# Editing an antibody against a gypsy transposon Pol protein

A phenylalanine on one of the target's strands lies where the antibody's heavy and light chains meet, with nonpolar side chains from both gathered around it. The target is a retrovirus-related Pol polyprotein from transposon gypsy of Plakobranchus ocellatus, possibly a single domain of it. All structures and binding outcomes here are computed, and none comes from an assay.

Target sequence: MTLNYFNTEKATTIEVDSSLVGMGASLIQEGRPIAFASKFMTETESRYANIKRELLAVVFALERFHTYVYGKHVTIFSDHKPLENIQYKNLAKAPPRLQRLLLRIQPYNSKQTWKRHDLC

Starting antibody Fv: VH: QVQLVESGGGLVKPGGSLRLSCVSSGFTIGDYKMSWVRQAPGGGLEWVANIYEGDDVKYYVDSVKGRFTSSRDNTKNSLFLQLNSLRAEDTGIYYCTRDLSSGDNWGQGTLVTVSS VL: DVVLTQSPLSLPVILGQPASISCRSSQSLKKMFGDNQLNWFQQRPGQSPRRLIYKASNRASGVPERFSGSGSGTDFTLEISRVEAEDVGIYYCMQSRFFLYTFGQGTKVEIK

Predicted structure:
Amino acid sequence: MTLNYFNTEKATTIEVDSSLVGMGASLIQEGRPIAFASKFMTETESRYANIKRELLAVVFALERFHTYVYGKHVTIFSDHKPLENIQYKNLAKAPPRLQRLLLRIQPYNSKQTWKRHDLC
Amino acid sequence: QVQLVESGGGLVKPGGSLRLSCVSSGFTIGDYKMSWVRQAPGGGLEWVANIYEGDDVKYYVDSVKGRFTSSRDNTKNSLFLQLNSLRAEDTGIYYCTRDLSSGDNWGQGTLVTVSS
Amino acid sequence: DVVLTQSPLSLPVILGQPASISCRSSQSLKKMFGDNQLNWFQQRPGQSPRRLIYKASNRASGVPERFSGSGSGTDFTLEISRVEAEDVGIYYCMQSRFFLYTFGQGTKVEIK
């Protein structure tokens, strides 16, 4: 895997993934990876609903790539459509079980976009 | 019925410009990732560009970066590819596609010929 | 960038016989916790390409069962169990694992 150098002047994207066993993140500029990160799910985290695991992966990615993305606009690609909707909602109206994770996202200037893929 | 129709191809000299259009029907173009793919004469397929929903993320193949720009106009349900500083190696049939990685709808293509 | 290498580049076939096309990737196409992002396309003479296989092994809608895909990671195969006359054309693999998509060189299938 060839990694590229980070450029503070270029648009920055994070791609996130999650499963029952773990979560992964890629830091992307100009469509090319700059850095990768991954983490196993704890037993408790593995039992979260899919939306909560995807949200946890977003939190993981932002915190792991903090020095690259803090204070900059970043676009986050994920596979879970409801995460995109949550970014546009009032935090106080979010489901209580998600609010703690959403608070950890709040310090970042991020916009979530889900990747279009086979939904059928 | 989903349909994509490309237009705007033609004969142009090196260094020239063209604007390709892709008009969709049967779906709202702004709701999908759209792609441009080209095919050289007698050659293979080359992905050229992706433009994502909301138009805030775009990617291009290196050989066209800085010269080609994709955009869309949702009020006309249309996708565009602006081709600048054209070179002979840009000659080919240009297709627009919907959601190339997970869906599959292709237009019939529009021919771009770059020649002295 | 990801390079996809198809083999063979030219494949003369006999009607009713099986045919097989290989695609090798310079990098793994498997998502960290997910599917292989490898697609197969067919382009019949004079037509636009159409997708046959997505995620390495899933047939797209309307694709005959004689087409099947297999493989994981870096090595992938498209098989036609019984070649028919309409299967003449050029076949491409394409990776969508990364944001910058790439195609293989194409394999021209023609009847002997």

That phenylalanine is target Phe77. Antibody residues are marked heavy or light and numbered sequentially along each chain. Each mutant is compared with the parent sequence, the best design so far.

## Heavy Lys33Tyr/Val57Ala/Ser102Asn and light Phe33Leu

Problem: What happens when all three heavy CDRs change along with CDR-L1?

Solution: The mutant is predicted to bind much worse, with no reliable pose. In the parent, light Phe33 lies against target Ser19 and Val21 through Met23, and heavy Val57 against target Thr75 and Phe77. Smaller side chains may cover these surfaces poorly, though the other edits could contribute.

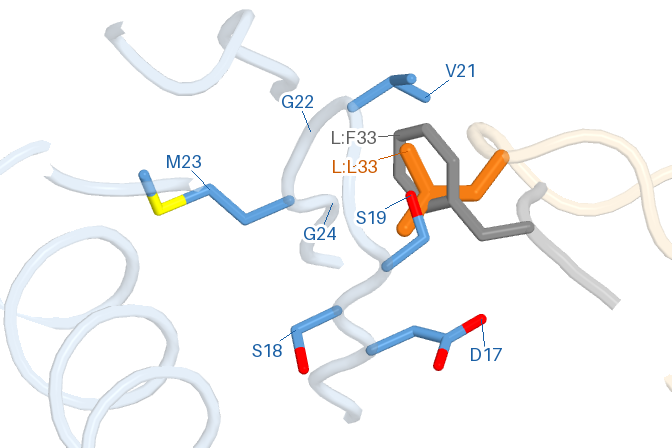
Light Phe33Leu near target Ser19 and Val21 through Met23, with the old side chain gray, the new one orange and the target blue. Each close-up shows one of several predicted models, with close polar atoms joined by dashes; a bond that most other predictions lack is treated as absent in the text.

## Heavy Val57Glu/Ser102Tyr

Problem: How does an acid in CDR-H2 pair with a ring in CDR-H3?

Solution: Predicted binding is much worse. The edits put charge beside target Phe77 and bulk where heavy Ser102 touches target Asp118. Without a dependable model of the complex, neither can be singled out.

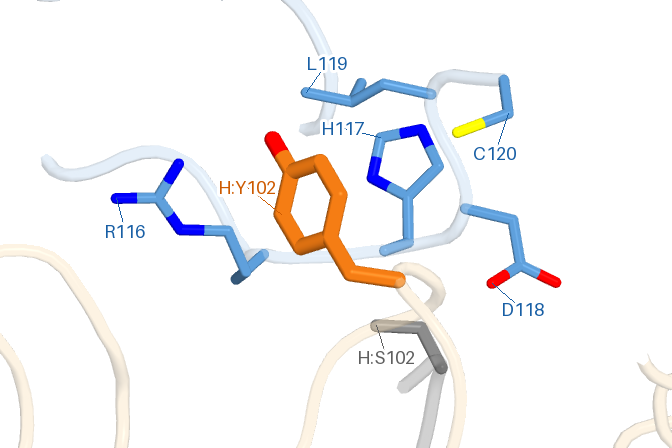
Heavy Ser102Tyr laid onto the parent's pose, beside target Arg116 through Cys120.

## Heavy Val57Lys and light Lys55His

Problem: What if CDR-H2 gains a lysine and CDR-L2 loses one?

Solution: This mutant is predicted to bind much worse and cannot be placed with confidence. Light Lys55 has no regular contact to lose, so suspicion falls on heavy 57. Lysine's positive tip may suit target Thr75 and Phe77 less well than compact valine.

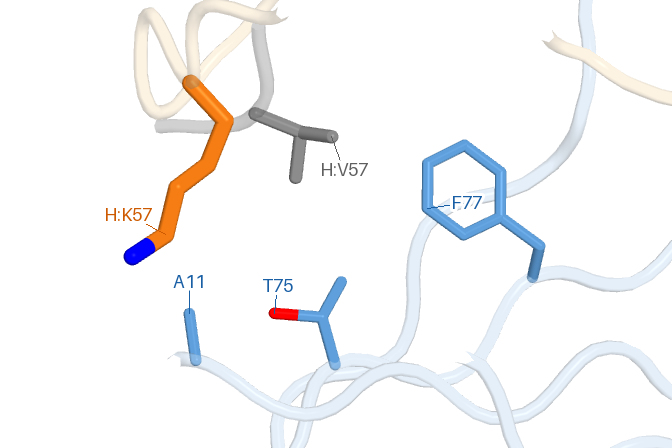
Heavy Val57Lys laid onto the parent's pose, near target Thr75 and Phe77.

## Heavy Glu53Asp/Ser102Asp and light Met32Phe/Arg97Met

Problem: How do two heavy aspartates fare with two nonpolar light-chain replacements?

Solution: They are predicted to bind worse, and the pose is uncertain. Methionine cannot keep the salt bridge from light Arg97 to target Glu15, and heavy Asp102 could repel target Asp118. A rigid ring also replaces flexible light Met32 against target Gly24 and Ser38.

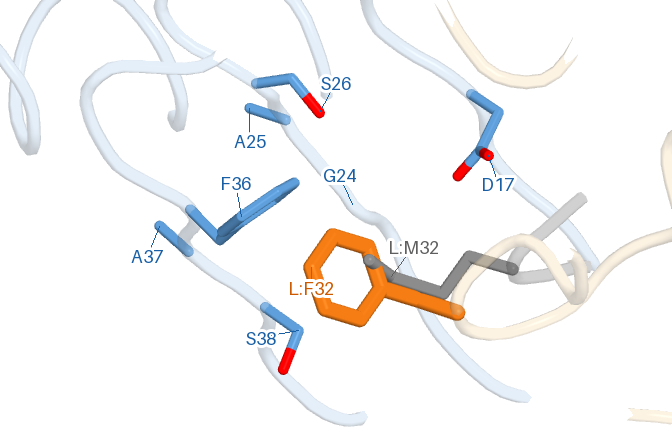
Light Met32Phe near target Gly24, Phe36 and Ser38.

## Heavy Asp55Gly and light Lys30Arg

Problem: What comes of a glycine in CDR-H2 and an arginine in CDR-L1?

Solution: Predicted binding is about the same. Neither position touches the target consistently before or after, which probably explains the indifference. The parent sequence stays.

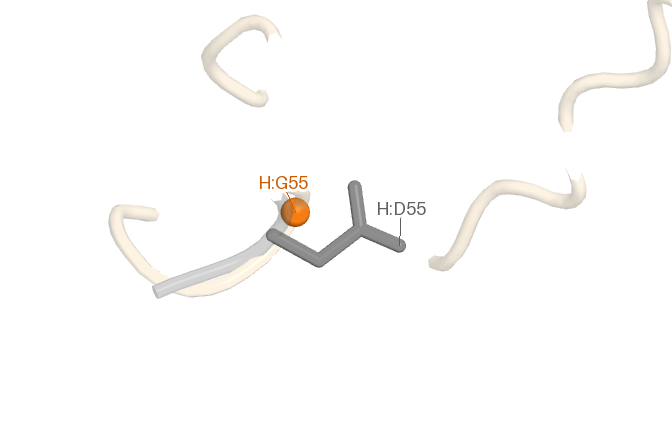
Heavy Asp55Gly, with no target residue close enough to draw.

## Heavy Glu53Ala/Asp56Asn and light Tyr54Arg/Leu100Pro

Problem: What if CDR-H2 sheds two acids while the light chain gains arginine and proline?

Solution: The mutant is predicted to bind much worse, and no clear pose emerges. Neutral asparagine gives up heavy Asp56's salt bridge with target Lys111. Proline may also reshape CDR-L3, where light Leu100 rests on target Gly31 and Arg32.

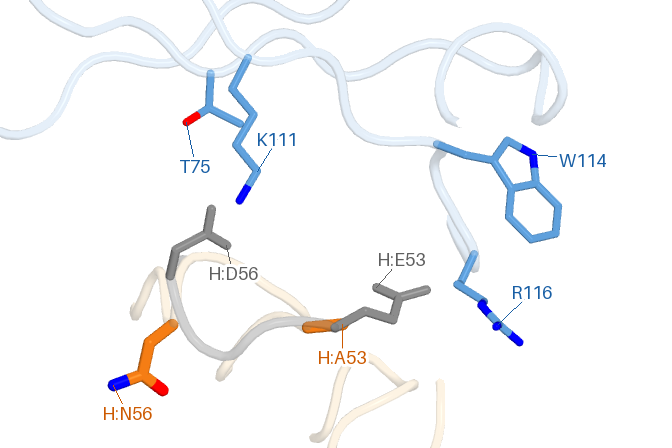
Heavy Glu53Ala/Asp56Asn near target Thr75, Lys111, Trp114 and Arg116.

## Heavy Glu53Arg/Val57Glu and light Tyr54Trp

Problem: How do rearranged CDR-H2 charges combine with a larger ring in the light framework?

Solution: This combination is predicted to bind better and becomes the parent sequence. Heavy Glu53 only grazed target Trp114 and Arg116, whereas arginine settles against Trp114, as its flat, charged end often does with aromatic rings. Heavy Glu57 keeps valine's contacts with target Thr75 and Phe77 and adds a hydrogen bond to Thr75. Light Trp54 reaches target Leu119, where tyrosine had no lasting contact.

No edit can take sole credit, but Val57Glu, which fared badly alongside heavy Ser102Tyr, is evidently acceptable in this company.

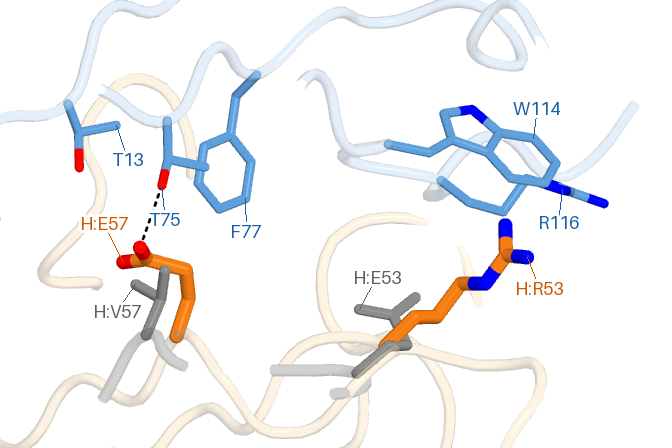
Heavy Glu53Arg/Val57Glu near target Thr75, Phe77, Trp114 and Arg116.

## Heavy Lys33Tyr/Ser102Tyr

Problem: What do tyrosines in CDR-H1 and CDR-H3 do for the new parent?

Solution: The prediction is much worse binding, without a trustworthy pose. Heavy Lys33 brushes target Lys115 through His117, while heavy Ser102 touches target Asp118 and Leu119. Two rings together may crowd this terminal loop.

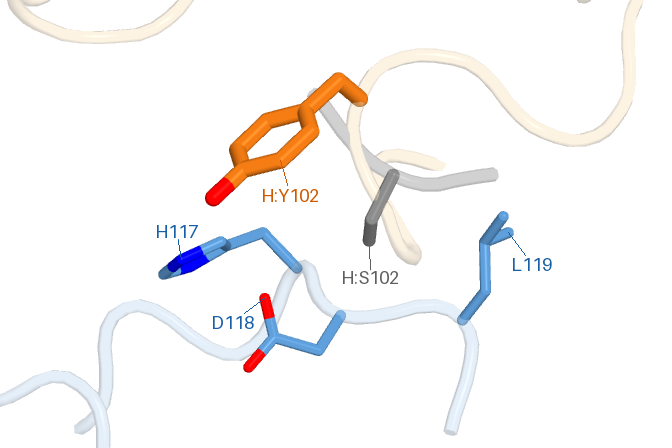
Heavy Ser102Tyr laid onto the parent's pose, beside target His117, Asp118 and Leu119.

## Light Phe33Leu/Phe99Leu/Leu100Ile

Problem: How do branched aliphatic replacements fare in CDR-L1 and CDR-L3?

Solution: They are predicted to bind much worse, leaving the pose unresolved. Light Phe33 now covers target Val21 through Met23, Ser38 and Phe40, while light Phe99 spans target Glu15, Ile28, Gly31 and Phe77. Leucine remains hydrophobic but lacks a broad, flat face, so shape probably matters here.

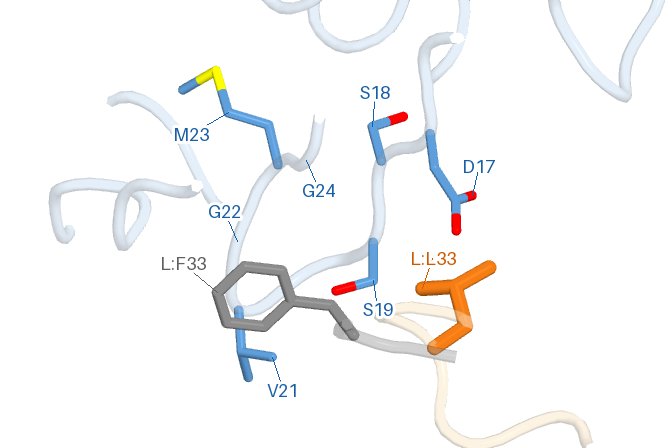
Light Phe33Leu near target Ser19 and Val21 through Gly24.

## Light Phe99Tyr/Leu100Tyr

Problem: What about neighbouring tyrosines in CDR-L3?

Solution: Again the mutant is predicted to bind much worse, with no convincing placement. At light 99, a hydroxyl enters the partly nonpolar patch around target Ile28 and Phe77. At light 100, a ring must fit against target Gly31 and Arg32. Either could disturb a snug fit.

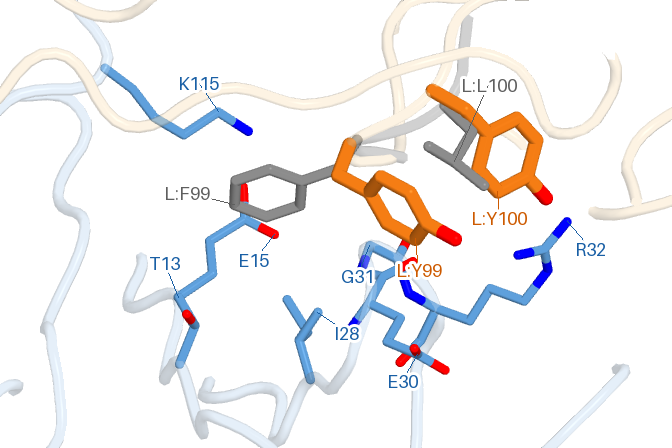
Light Phe99Tyr/Leu100Tyr laid onto the parent's pose, near target Glu15, Ile28, Gly31 and Arg32.

## Heavy Lys33Met/Asp55Gly/Ser101Gly/Ser102Tyr

Problem: What happens when a CDR-H3 tyrosine arrives with a methionine and two glycines?

Solution: The mutant is predicted to bind better, and all four edits carry forward. Heavy 102 trades target Asp118 and Leu119 for Arg116, a good partner for a ring. Heavy Gly101 gives up serine's contact with target His117, and heavy Met33 removes a positive charge beside target Lys115, which it only skims. Heavy Gly55 stays out of contact. Elsewhere, heavy Arg53 gains a hydrogen bond to target Thr113, and light Phe99 reaches target Lys115.

Earlier mutants with Ser102Tyr fared badly, so its neighbours seem to matter. Glycine may give the ring room, or methionine may ease repulsion.

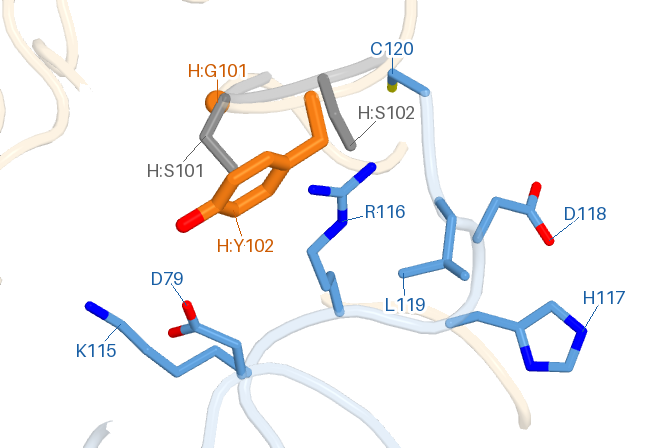
Heavy Ser102Tyr/Ser101Gly beside target Lys115 through Cys120.

## Heavy Tyr32Gln/Tyr59Arg and light Arg97Leu

Problem: What if two heavy tyrosines become glutamine and arginine, and CDR-L3 gains a leucine?

Solution: Binding is predicted to be much worse, and the pose is in doubt. The edits remove rings from target His117 (heavy 32) and target Glu30 and Gly31 (heavy 59). Leucine also forfeits the salt bridge to target Glu15, a loss shared with the earlier light Arg97Met mutant.

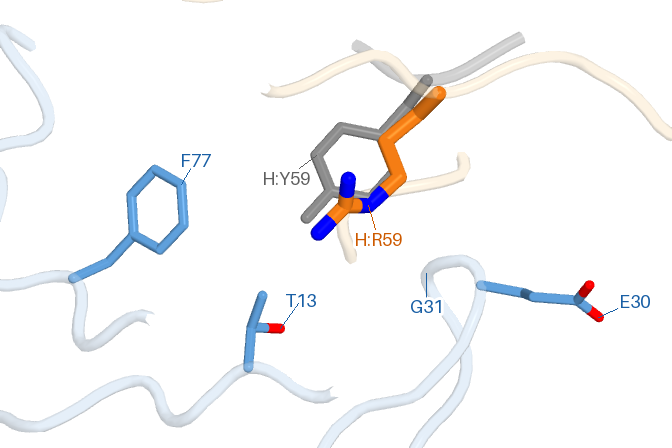
Heavy Tyr59Arg near target Glu30, Gly31 and Phe77.

## Heavy Tyr52Phe and light Phe33Ile/Phe98His/Phe99Met

Problem: How does the design respond when four aromatic residues change together?

Solution: It is predicted to bind much worse and finds no settled pose. Heavy 52, against target Phe77 and Lys115, loses only a hydroxyl. Light 98, against target Pro33, becomes more polar. Light 33 and 99 lose their rings altogether, plausibly the larger cost given their broad contacts.

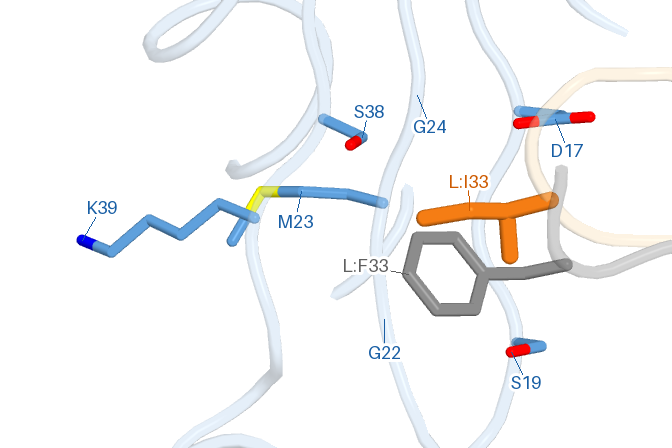
Light Phe33Ile near target Gly22, Met23, Gly24 and Ser38.

## Heavy Tyr32Asp/Tyr52Arg/Tyr102Phe

Problem: What follows from replacing a tyrosine in each heavy CDR?

Solution: Much worse binding is predicted, with no firm pose. Arginine at heavy 52 would bring positive charge toward target Lys115 and remove a ring from Phe77. Aspartate at heavy 32 would sit near acidic target Asp118, and heavy 102 loses its hydroxyl beside target Arg116. Their effects cannot be separated.

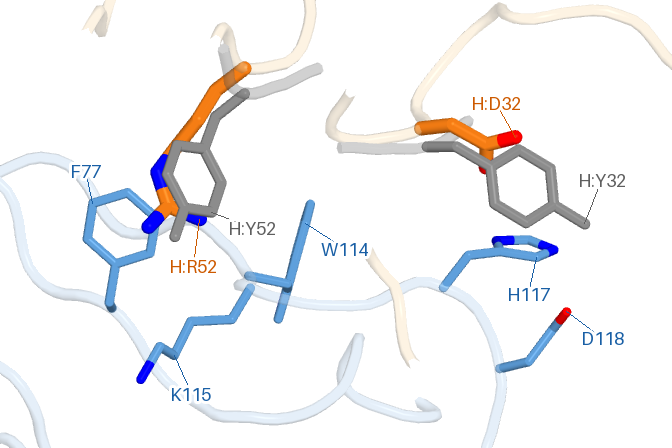
Heavy Tyr52Arg/Tyr32Asp laid onto the parent's pose, near target Phe77, Lys115, His117 and Asp118.

## Heavy Tyr32Ser and light Leu29Val

Problem: What do smaller side chains in CDR-H1 and CDR-L1 do?

Solution: The pair is predicted to bind better and becomes the parent sequence. Heavy Ser32 drops tyrosine's contact with target His117, and light 29 has no regular contact in either form. Light Lys55 no longer sits close to the like-charged target Arg116, which may help, but the edited residues' own contacts do not explain the gain.

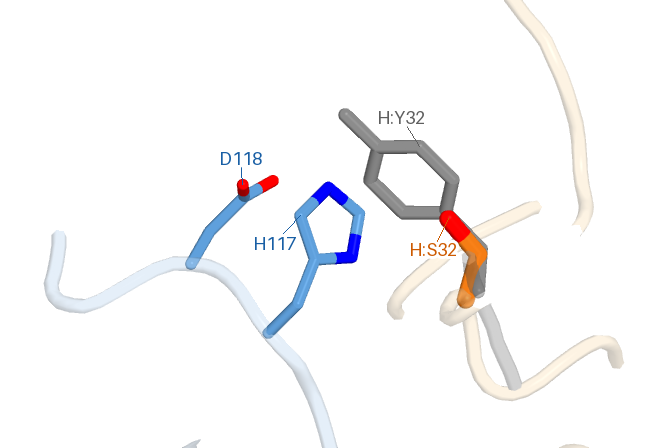
Heavy Tyr32Ser near target His117 and Asp118.

## Heavy Tyr52Ile/Glu57Thr and light Phe33Gln/Arg97Asn

Problem: How do branched residues in CDR-H2 combine with amides in the light CDRs?

Solution: This mutant is predicted to bind much worse and lacks a credible pose. Both heavy edits alter the packing around target Phe77. Light Gln33 puts a polar group against target Val21 and Phe40, and light Asn97 cannot form a salt bridge with target Glu15.

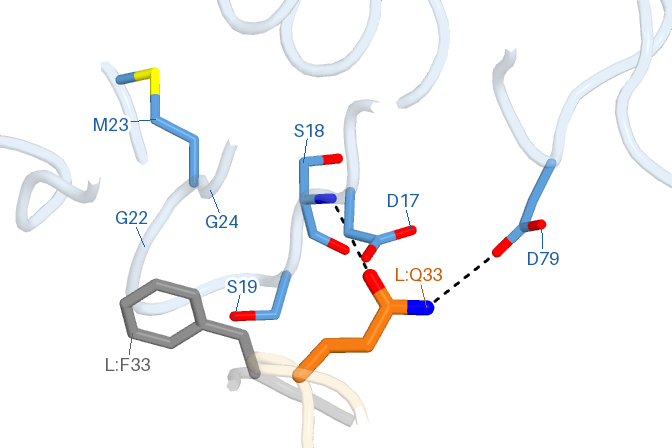
Light Phe33Gln near target Ser19 and Gly22 through Gly24.

## Heavy Asp56Leu/Tyr102Asp and light Phe33Gln/Ala56Gly

Problem: What if an acid moves from CDR-H2 to CDR-H3 while CDR-L1 and CDR-L2 also change?

Solution: Predicted binding is much worse, and the placement is unreliable. Heavy Leu56 abandons the salt bridge to target Lys111, heavy 102 loses its ring against target Arg116, and light 33 again turns polar. Light Ala56 has no steady contact, making it a less likely cause.

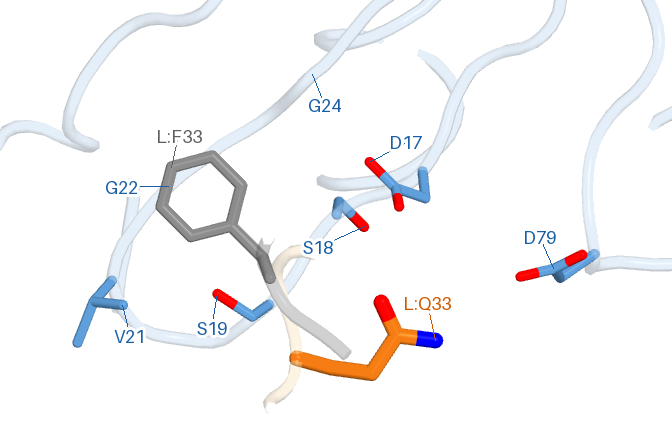
Light Phe33Gln near target Ser19, Val21, Gly22 and Gly24.

## What this target wants

The best design carries heavy Tyr32Ser/Lys33Met/Glu53Arg/Asp55Gly/Val57Glu/Ser101Gly/Ser102Tyr and light Leu29Val/Tyr54Trp. It is predicted to bind much better than the start, with a confidently modelled interface.

Final sequence: VH: QVQLVESGGGLVKPGGSLRLSCVSSGFTIGDSMMSWVRQAPGGGLEWVANIYRGGDEKYYVDSVKGRFTSSRDNTKNSLFLQLNSLRAEDTGIYYCTRDLGYGDNWGQGTLVTVSS VL: DVVLTQSPLSLPVILGQPASISCRSSQSVKKMFGDNQLNWFQQRPGQSPRRLIWKASNRASGVPERFSGSGSGTDFTLEISRVEAEDVGIYYCMQSRFFLYTFGQGTKVEIK

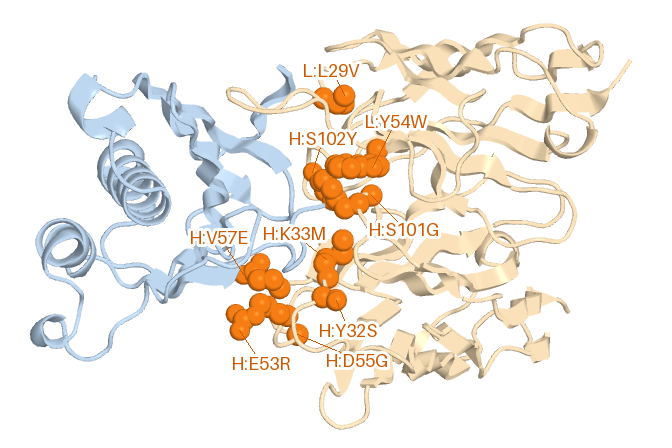
The final complex, with the target pale blue, the binder pale orange and side chains that differ from the start as orange spheres.

The predictions favor keeping an aromatic core: light Phe33 against target Val21 through Met23 and Phe40, with light Phe99 and heavy Tyr52 around target Phe77. Heavy Tyr59 and light Leu100 cover the target loop around Gly31. They also favor paired charges, with light Arg97 facing target Glu15 and heavy Asp56 facing target Lys111. Salt bridges from light Lys31 to target Asp79, and from heavy Asp62 and light Asp1 to target Arg32, persist but were never edited.

The modelled gains come mostly around the target's C-terminal stretch: heavy Arg53 on Thr113 and Trp114, heavy Tyr102 on Arg116, and light Trp54 on Cys120. Heavy Glu57 retains its contact with Phe77, though not its hydrogen bond to Thr75.

Since edits always came in groups, these preferences are inferences. The predictions favor heavy Tyr102 in the company of heavy Gly101 and Met33, and small, neutral serine at heavy 32. They argue against replacing the core rings, enlarging or kinking light 100, or removing the charges that meet target Glu15 and Lys111.